Student: What surface does this 69-residue minibinder cover? Its target is a lipocalin/cytosolic fatty-acid binding domain-containing protein from Chironomini.

The target sequence is: MFKQFLSVLVIFVSFKKLEFQLLQSGNCPVIYSVPNFNILAFSGTWYDVANIPIPTLNLGKCVSANYNVDSLNVVHISINYYDGKQMKQLNNAFTITNSTGAYYIQIPAVNMNFEFAIIDTDYSTYGVTYGCAKLGRLKIQLAWILSRKPTLSYNFYAKAISALKQRKLPYKNMKNITQTYCPTIY

The starting binder is: MTEEQRKIYKFLQSLIPEALQMYKDGEISLDVLREALREVLKMEAKLLGEKPTEEEIDQAAEALIKAFQ

Co-folded model of the target and the binder:
């Protein structure tokens, strides 16, 4: 029989209780982007000021994203982060094909396909991204609060939280991301 | 196994105790738990290049549930 299944039993016995639970019951909600979402206006650099972390994907601090649209209307995302030793980069791409304004990204370190949308933004100050992936009738939900600057005032942070809360999306597990004393990006 | 495959495997392994705890806490039914465990095990099998039968996946899921209880 497959030894990997026996190894799963042994490894499971040694698992520690997690600080927070990533899985939730129920199906992914239908998510909508901001009305008439303008990806060109959203383009450029955004600082990640808070997110729901993936425990096994340690982005650390100084996390930022750059959105760039190419001549084929493909959106390229470059995520820069400091892993505690050096600045690193993750790259993804997507096209918005859903009538809801949602798009699909496979997060490499988890090998799961997430449906994302920018659910709230004023384009010039803050943005809110929500993503969800299915695991049968369970789900994994992710969220980011983004800022054009490395800081975000409390009133805009409250707007971002309200956008998640109004939609009954998770916000209580968000952790602030350090954006001070960041190494120079190469 | 590559470093990236190890990260994916570790993530998938971390979902198992979460799902089991949700069942123990009464948040989900046994059927929901079984479906979730089957999905994780299938993703792990694919990652490892294994092609288990549906019955083998079911047996592994039941073994995990028994071991947790």
């Amino acid at each position: 029989m497959f030894k990997q299944f026996l190894s799963v039993l042994v490894i499971f016995v040694s698992f520690k209780k997690l600080e927070f639970q990533l899985l939730q019951s129920g199906n992914c909600p239908v998510i909508y982007s901001v009305p008439n979402f303008n990806i060109l206006a959203f383009s450029g650099t955004w600082y990640d000021v808070a997110n729901i972390p993936i425990p096994t994907l340690n982005l650390g601090k100084c996390v930022s994203a750059n959105y760039n649209v190419d001549s084929l209307n493909v959106v390229h995302i470059s995520i820069n982060y400091y892993d505690g030793k050096q600045m690193k980069q993750l790259n993804n791409a997507f096209t918005i094909t859903n009538s809801t304004g949602a798009y699909y990204i496979q997060i490499p370190a988890v090998n799961m396909n997430f449906e994302f949308a920018i659910i709230d933004t004023d384009y010039s100050t803050y943005g809110v991204t929500y993503g969800c992936a299915k695991l049968g009738r369970l789900k994994i939900q992710l969220a980011w609060i983004l800022s054009r600057k490395p800081t975000l005032s409390y009133n805009f942070y409250a707007k971002a939280i309200s956008a998640l809360k109004q939609r009954k999306l998770p916000y209580k597990n968000m952790k602030n991301i350090t954006q001070t004393y960041c190494p120079t990006i190469y | 196994m590559t470093e990236e495959q190890r990260k994916i495997y570790k993530f998938l392994q971390s979902l198992i105790p979460e799902a089991l705890q949700m069942y123990k806490d009464g948040e989900i039914s046994l059927d929901v738990l079984r479906e979730a465990l089957r999905e994780v095990l299938k993703m792990e099998a694919k990652l490892l290049g294994e092609k288990p039968t549906e019955e083998e996946i079911d047996q592994a899921a039941e073994a995990l549930i028994k071991a947790f209880q």

Tutor: Its three helices cover a largely hydrophobic surface, including target L22, L23, I54, V110, L135 and L138, and the target's N-terminal helix. All structures and binding changes here come from computation, with no measurement to confirm them.

Student: The start is our working design, and replacements use binder numbering. Take F to V at position 11 and A to E at 67. F11 touches target L22, I54, T56, V110 and M112; A67 has no steady contact. Is binding weaker or stronger?

Tutor: Much weaker, most likely, with no reliable placement of the binder. Valine probably underfills the ring's hydrophobic site, though E67 may contribute.

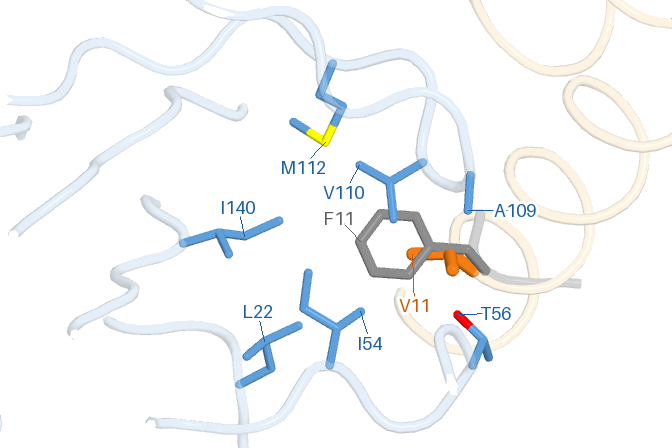
F to V at 11, overlaid on the earlier pose near target L22, I54 and V110, with the old side chain gray, the new orange and target residues blue. Only one of the repeated predictions is pictured each time, with dashes for its possible hydrogen bonds; some don't hold up in repeat predictions, and the text doesn't count them.

Student: Next is M to R at 22 and E to L at 35. M22 meets target L23, Q24 and L138; E35 touches target G136 and salt-bridges to R137. Improvement or liability?

Tutor: A severe predicted liability, leaving the pose uncertain. Arginine brings charge beside leucines, while L35 cannot form the salt bridge; either could hurt.

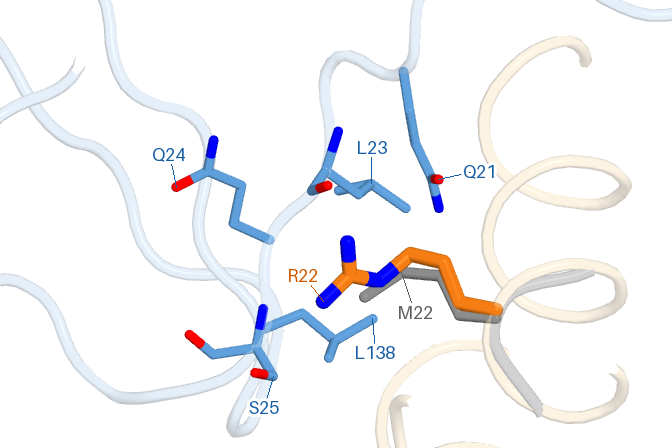
M to R at 22, overlaid on the earlier pose near target L23, Q24 and L138.

Student: Consider A to G at 19, E to D at 27 and L to F at 64. A19 grazes target L23 and L138, E27 grazes target Q21, and L64 contacts target V8. How does the interaction change?

Tutor: It is predicted to diminish greatly, and no convincing complex forms. Glycine may destabilize helix 1, or phenylalanine may crowd its neighbours.

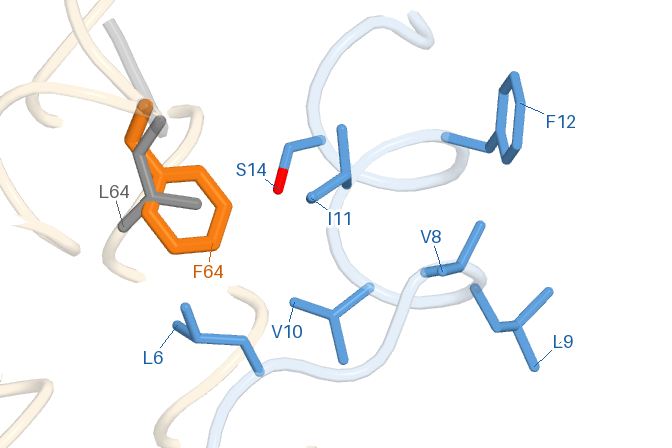
L to F at 64, near target V8, L9 and F12.

Student: What about K to T at 10, M to Y at 22 and L to H at 48? K10 touches target T56, M22 lies against target L23, Q24 and L138, and L48 lacks steady contact. Weaker or stronger?

Tutor: Much weaker, by prediction. The binder shifts: T10 keeps target T56, H48 reaches target F5, and Y22 hydrogen-bonds to the target's L23 backbone but loses L138. These contacts don't single out a cause.

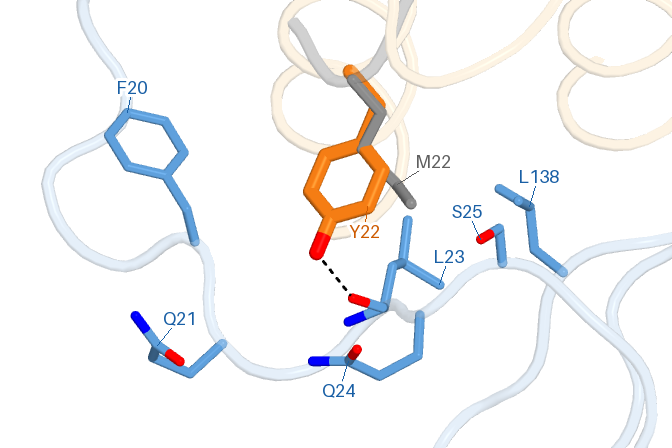
M to Y at 22, near target L23, Q24 and L138.

Student: Do F to Q at 11 and E to D at 35 help or hurt? F11 occupies the site around target L22 and I54; E35 pairs with target R137.

Tutor: They are expected to hurt badly, and the binder finds no dependable pose. Glutamine is polar for that site, and aspartate may keep the charge without the reach.

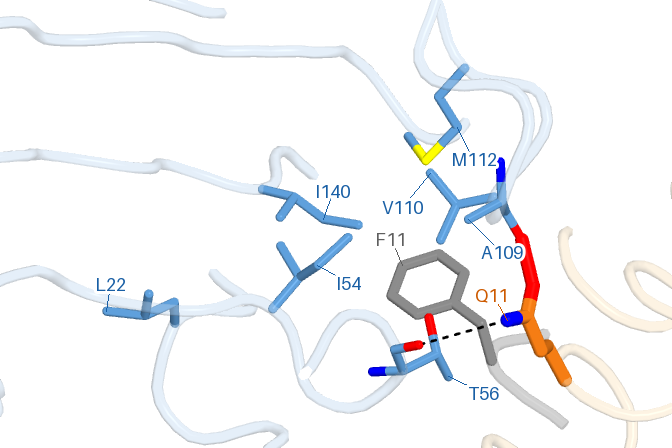
F to Q at 11, near target L22, I54 and M112.

Student: Describe the effect of E to L at 39 and E to Q at 56. E39 rests on target L135, and E56 on target M1 and F2.

Tutor: The modelled interaction is greatly diminished, with no trustworthy placement. Both remove negative charge, but neither glutamate has a salt bridge to the target, so the contacts leave this unexplained.

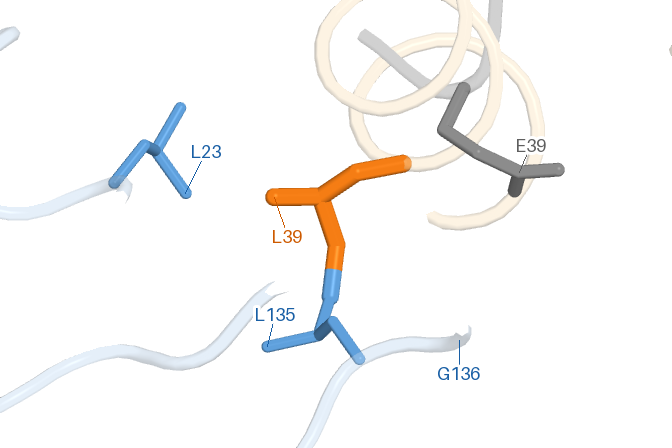
E to L at 39, near target L135 and G136.

Student: Now K to H at 10, L to M at 15 and M to Y at 22. K10 contacts target T56, L15 target L23 and I140, and M22 target L23, Q24 and L138. Weaker or stronger?

Tutor: Far weaker, most likely, without a settled pose. Binder positions 15 and 22 share target L23, so reshaping both may spoil the fit there.

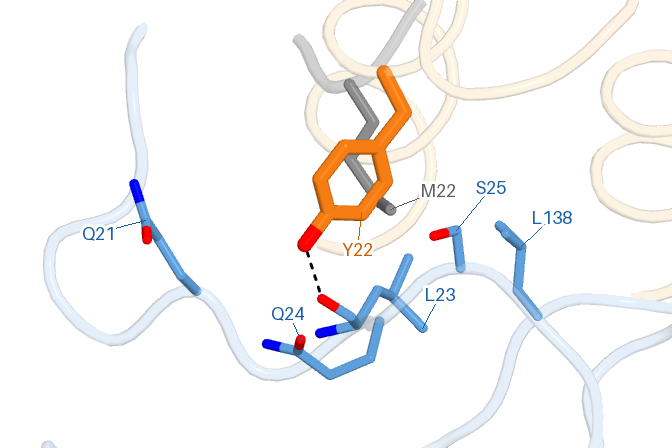
M to Y at 22, beside target L23, S25 and L138.

Student: Are Q to I at 13 and E to T at 18 a gain or a liability? Q13 brushes target I11 and F12. E18 touches target L18, Q21, L22 and L23, hydrogen-bonding to the backbone of the last two.

Tutor: A predicted liability. I13 grazes target L9, while T18 touches target F20 and L23 without those hydrogen bonds. Threonine is probably too short to make them.

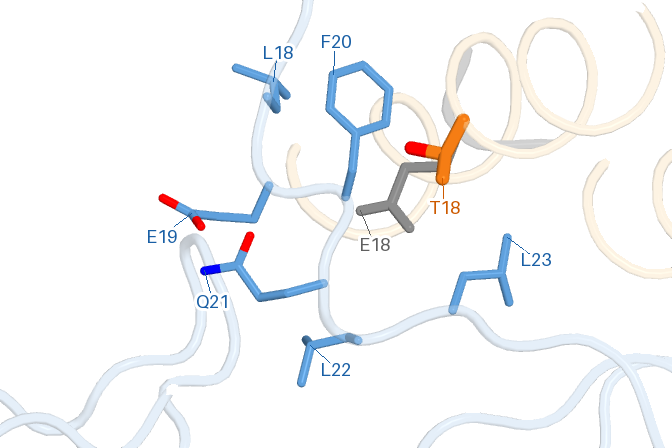
E to T at 18, near target F20, L22 and L23.

Student: How do Y to E at 9, L to F at 15 and E to N at 35 alter things? Y9 skims target I11, L15 meets target L23 and I140, and E35 pairs with target R137.

Tutor: Predicted binding falls sharply, and the placement becomes unreliable. Phenylalanine may overfill the leucine's space, and asparagine forfeits the charge pair.

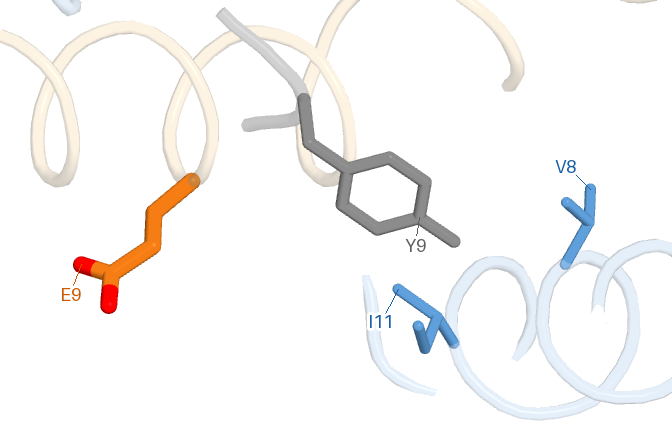
Y to E at 9, overlaid on the earlier pose near target V8 and I11.

Student: Take Q to E at 13 and E to Q at 50. Q13 lightly contacts target I11 and F12, and E50 target Q4. Weaker or stronger?

Tutor: Stronger, most likely, and this becomes the working design. The pose shifts: E13 settles against target L9 and F12, Q50 grazes target F2, and binder L47 gains target A109 and V110. That hydrophobic packing may explain the gain, but neither replacement is isolated.

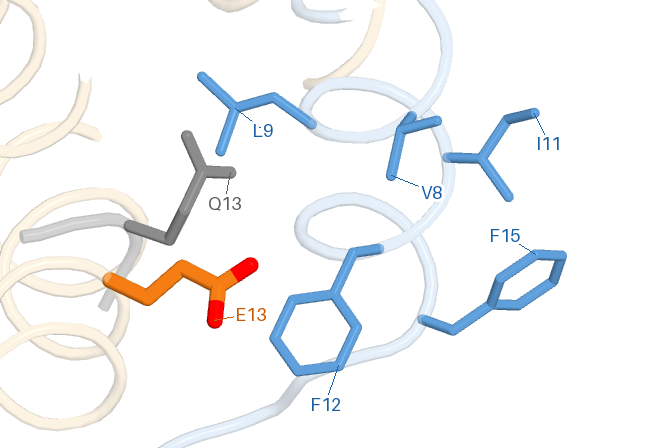
Q to E at 13, near target L9 and F12.

Student: Do K to L at 10 and K to R at 46 improve on that? K10 touches target T56; K46 touches target A109 and hydrogen-bonds to N111.

Tutor: They are predicted to be neutral, so neither is kept. L10 retains target T56, while R46 lies along target A109 to N111 and bonds to the P108 backbone. One hydrogen bond seemingly substitutes for another.

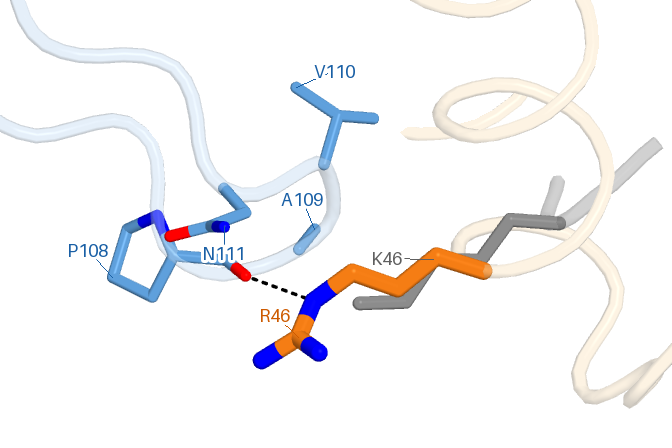
K to R at 46, near target P108, A109 and N111.

Student: What follows from K to F at 7, K to R at 46 and K to H at 51? K7 touches target L57, K46 target A109 and N111, and K51 nothing steadily.

Tutor: The computed interaction is enhanced, and all three enter the working design. F7 nestles among target T56, L57, Y81 and L90, and binder F11 gains target F114. R46 makes only glancing contact and H51 none that lasts, so the ring covering hydrophobic surface is the likeliest cause, though unproven.

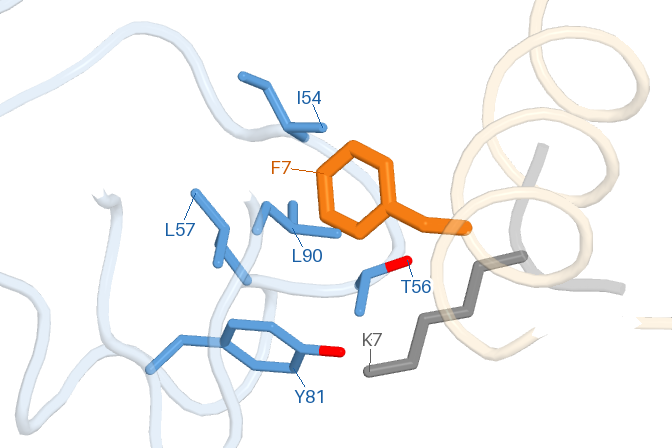
K to F at 7, among target T56, L57, Y81 and L90.

Student: Next, L to E at 15, V to F at 32 and E to Q at 39. L15 contacts target L22, L23 and I140, V32 target R137 and L138, and E39 target L135. Weaker or stronger?

Tutor: Much weaker, the prediction says, with no clear pose. Burying glutamate among hydrophobic side chains is probably costly, and F32 may be too bulky.

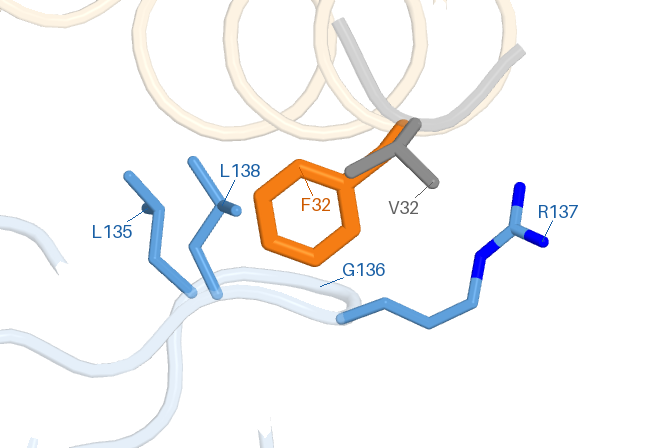
V to F at 32, overlaid on the earlier pose near target R137 and L138.

Student: Do F to Y at 11 and E to D at 18 help or hurt? F11 now contacts target L22, I54 and F114; E18 bonds to the target's L22 and L23 backbone.

Tutor: They are expected to hurt greatly, leaving no credible placement. Both look conservative, but tyrosine may bury a hydroxyl, and aspartate may fall short of that backbone.

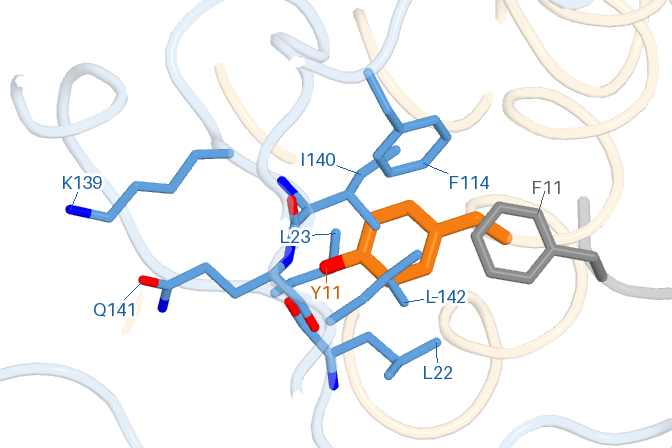
F to Y at 11, overlaid on the earlier pose near target L22, F114 and I140.

Student: State the effect of E to L at 13, A to V at 36 and R to N at 46. E13 touches target L9, A36 target L135 and L138, and R46 skims target A109 to N111.

Tutor: The predicted interaction is essentially unaltered, so the working design stays. L13 meets target T56, V36 keeps both leucines, and N46 bonds to the target's A109 backbone. These positions seem tolerant, unless effects cancel.

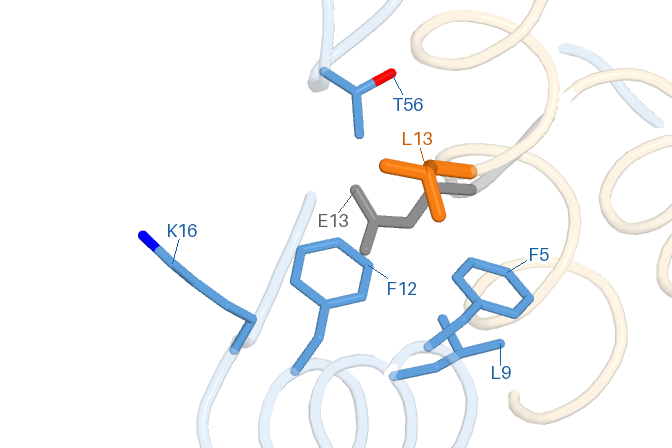
E to L at 13, with target L9, F12 and T56.

Student: Consider F to R at 7, I to V at 8 and Q to D at 21. F7 contacts target T56, L57, Y81 and L90, I8 target I107 and V110, and Q21 nothing steadily. Weaker or stronger?

Tutor: Weaker, most likely. V8 keeps its partners and D21 stays clear. R7 retains target L57 and hydrogen-bonds to Y81 but loses T56 and L90, suggesting that a polar bond cannot replace the ring's packing.

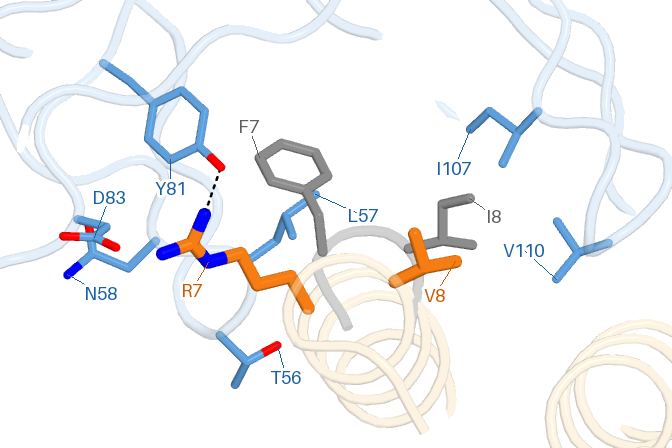
F to R at 7 and I to V at 8, near target L57, Y81, I107 and V110.

Student: Are E to S at 18 and M to Y at 22 an improvement or a liability? E18 bonds to the target's L22 and L23 backbone; M22 contacts target L23, Q24 and L138.

Tutor: A liability, as modelled. S18 touches only target L23. Y22 keeps target Q24 and L138 and bonds to the S25 backbone, but leaves L23. That new bond apparently fails to repay those lost at 18.

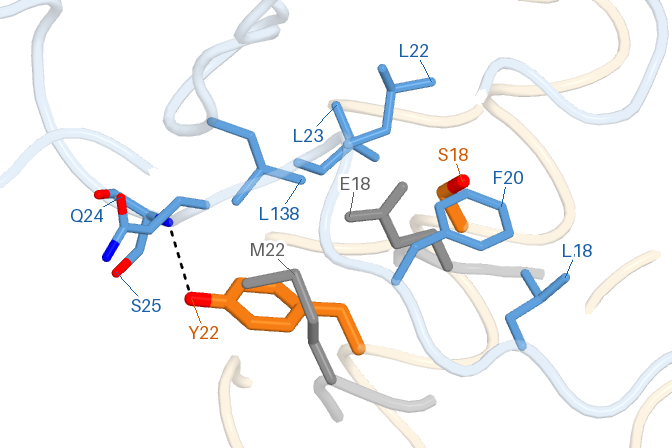
E to S at 18 and M to Y at 22, near target L22, L23 and S25.

Student: Which design comes out best?

Tutor: The one with F7, E13, R46, Q50 and H51. It is predicted to bind far better than the start, with a confidently modelled interface.

Its sequence is: MTEEQRFIYKFLESLIPEALQMYKDGEISLDVLREALREVLKMEARLLGQHPTEEEIDQAAEALIKAFQ

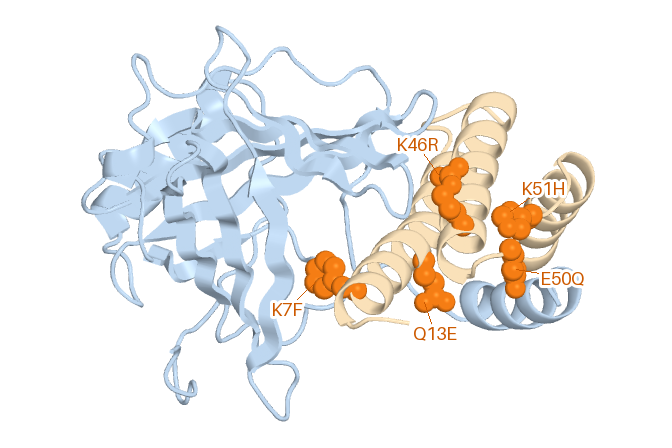
The final complex, target pale blue and binder pale orange, with side chains that differ from the start as orange spheres.

Student: What does this target want from a binder?

Tutor: The predictions favor a hydrophobic face on binder helix 1: F7 against target L57, Y81 and L90, F11 against target L22, I54 and F114, and L15 and M22 around target L23. Small hydrophobic residues at binder 32 and 36 cover target L138. Two binder glutamates supply reach and polarity, E18 to the target's L22 and L23 backbone and E35 to target R137. Binder positions 13 and 46 appear more permissive.

Since replacements always come in groups, individual blame is inferred. Still, the predictions argue against shortening those glutamates, replacing E39, putting polar groups at binder 7, 11 or 15, or adding bulk at 15, 22 or 32.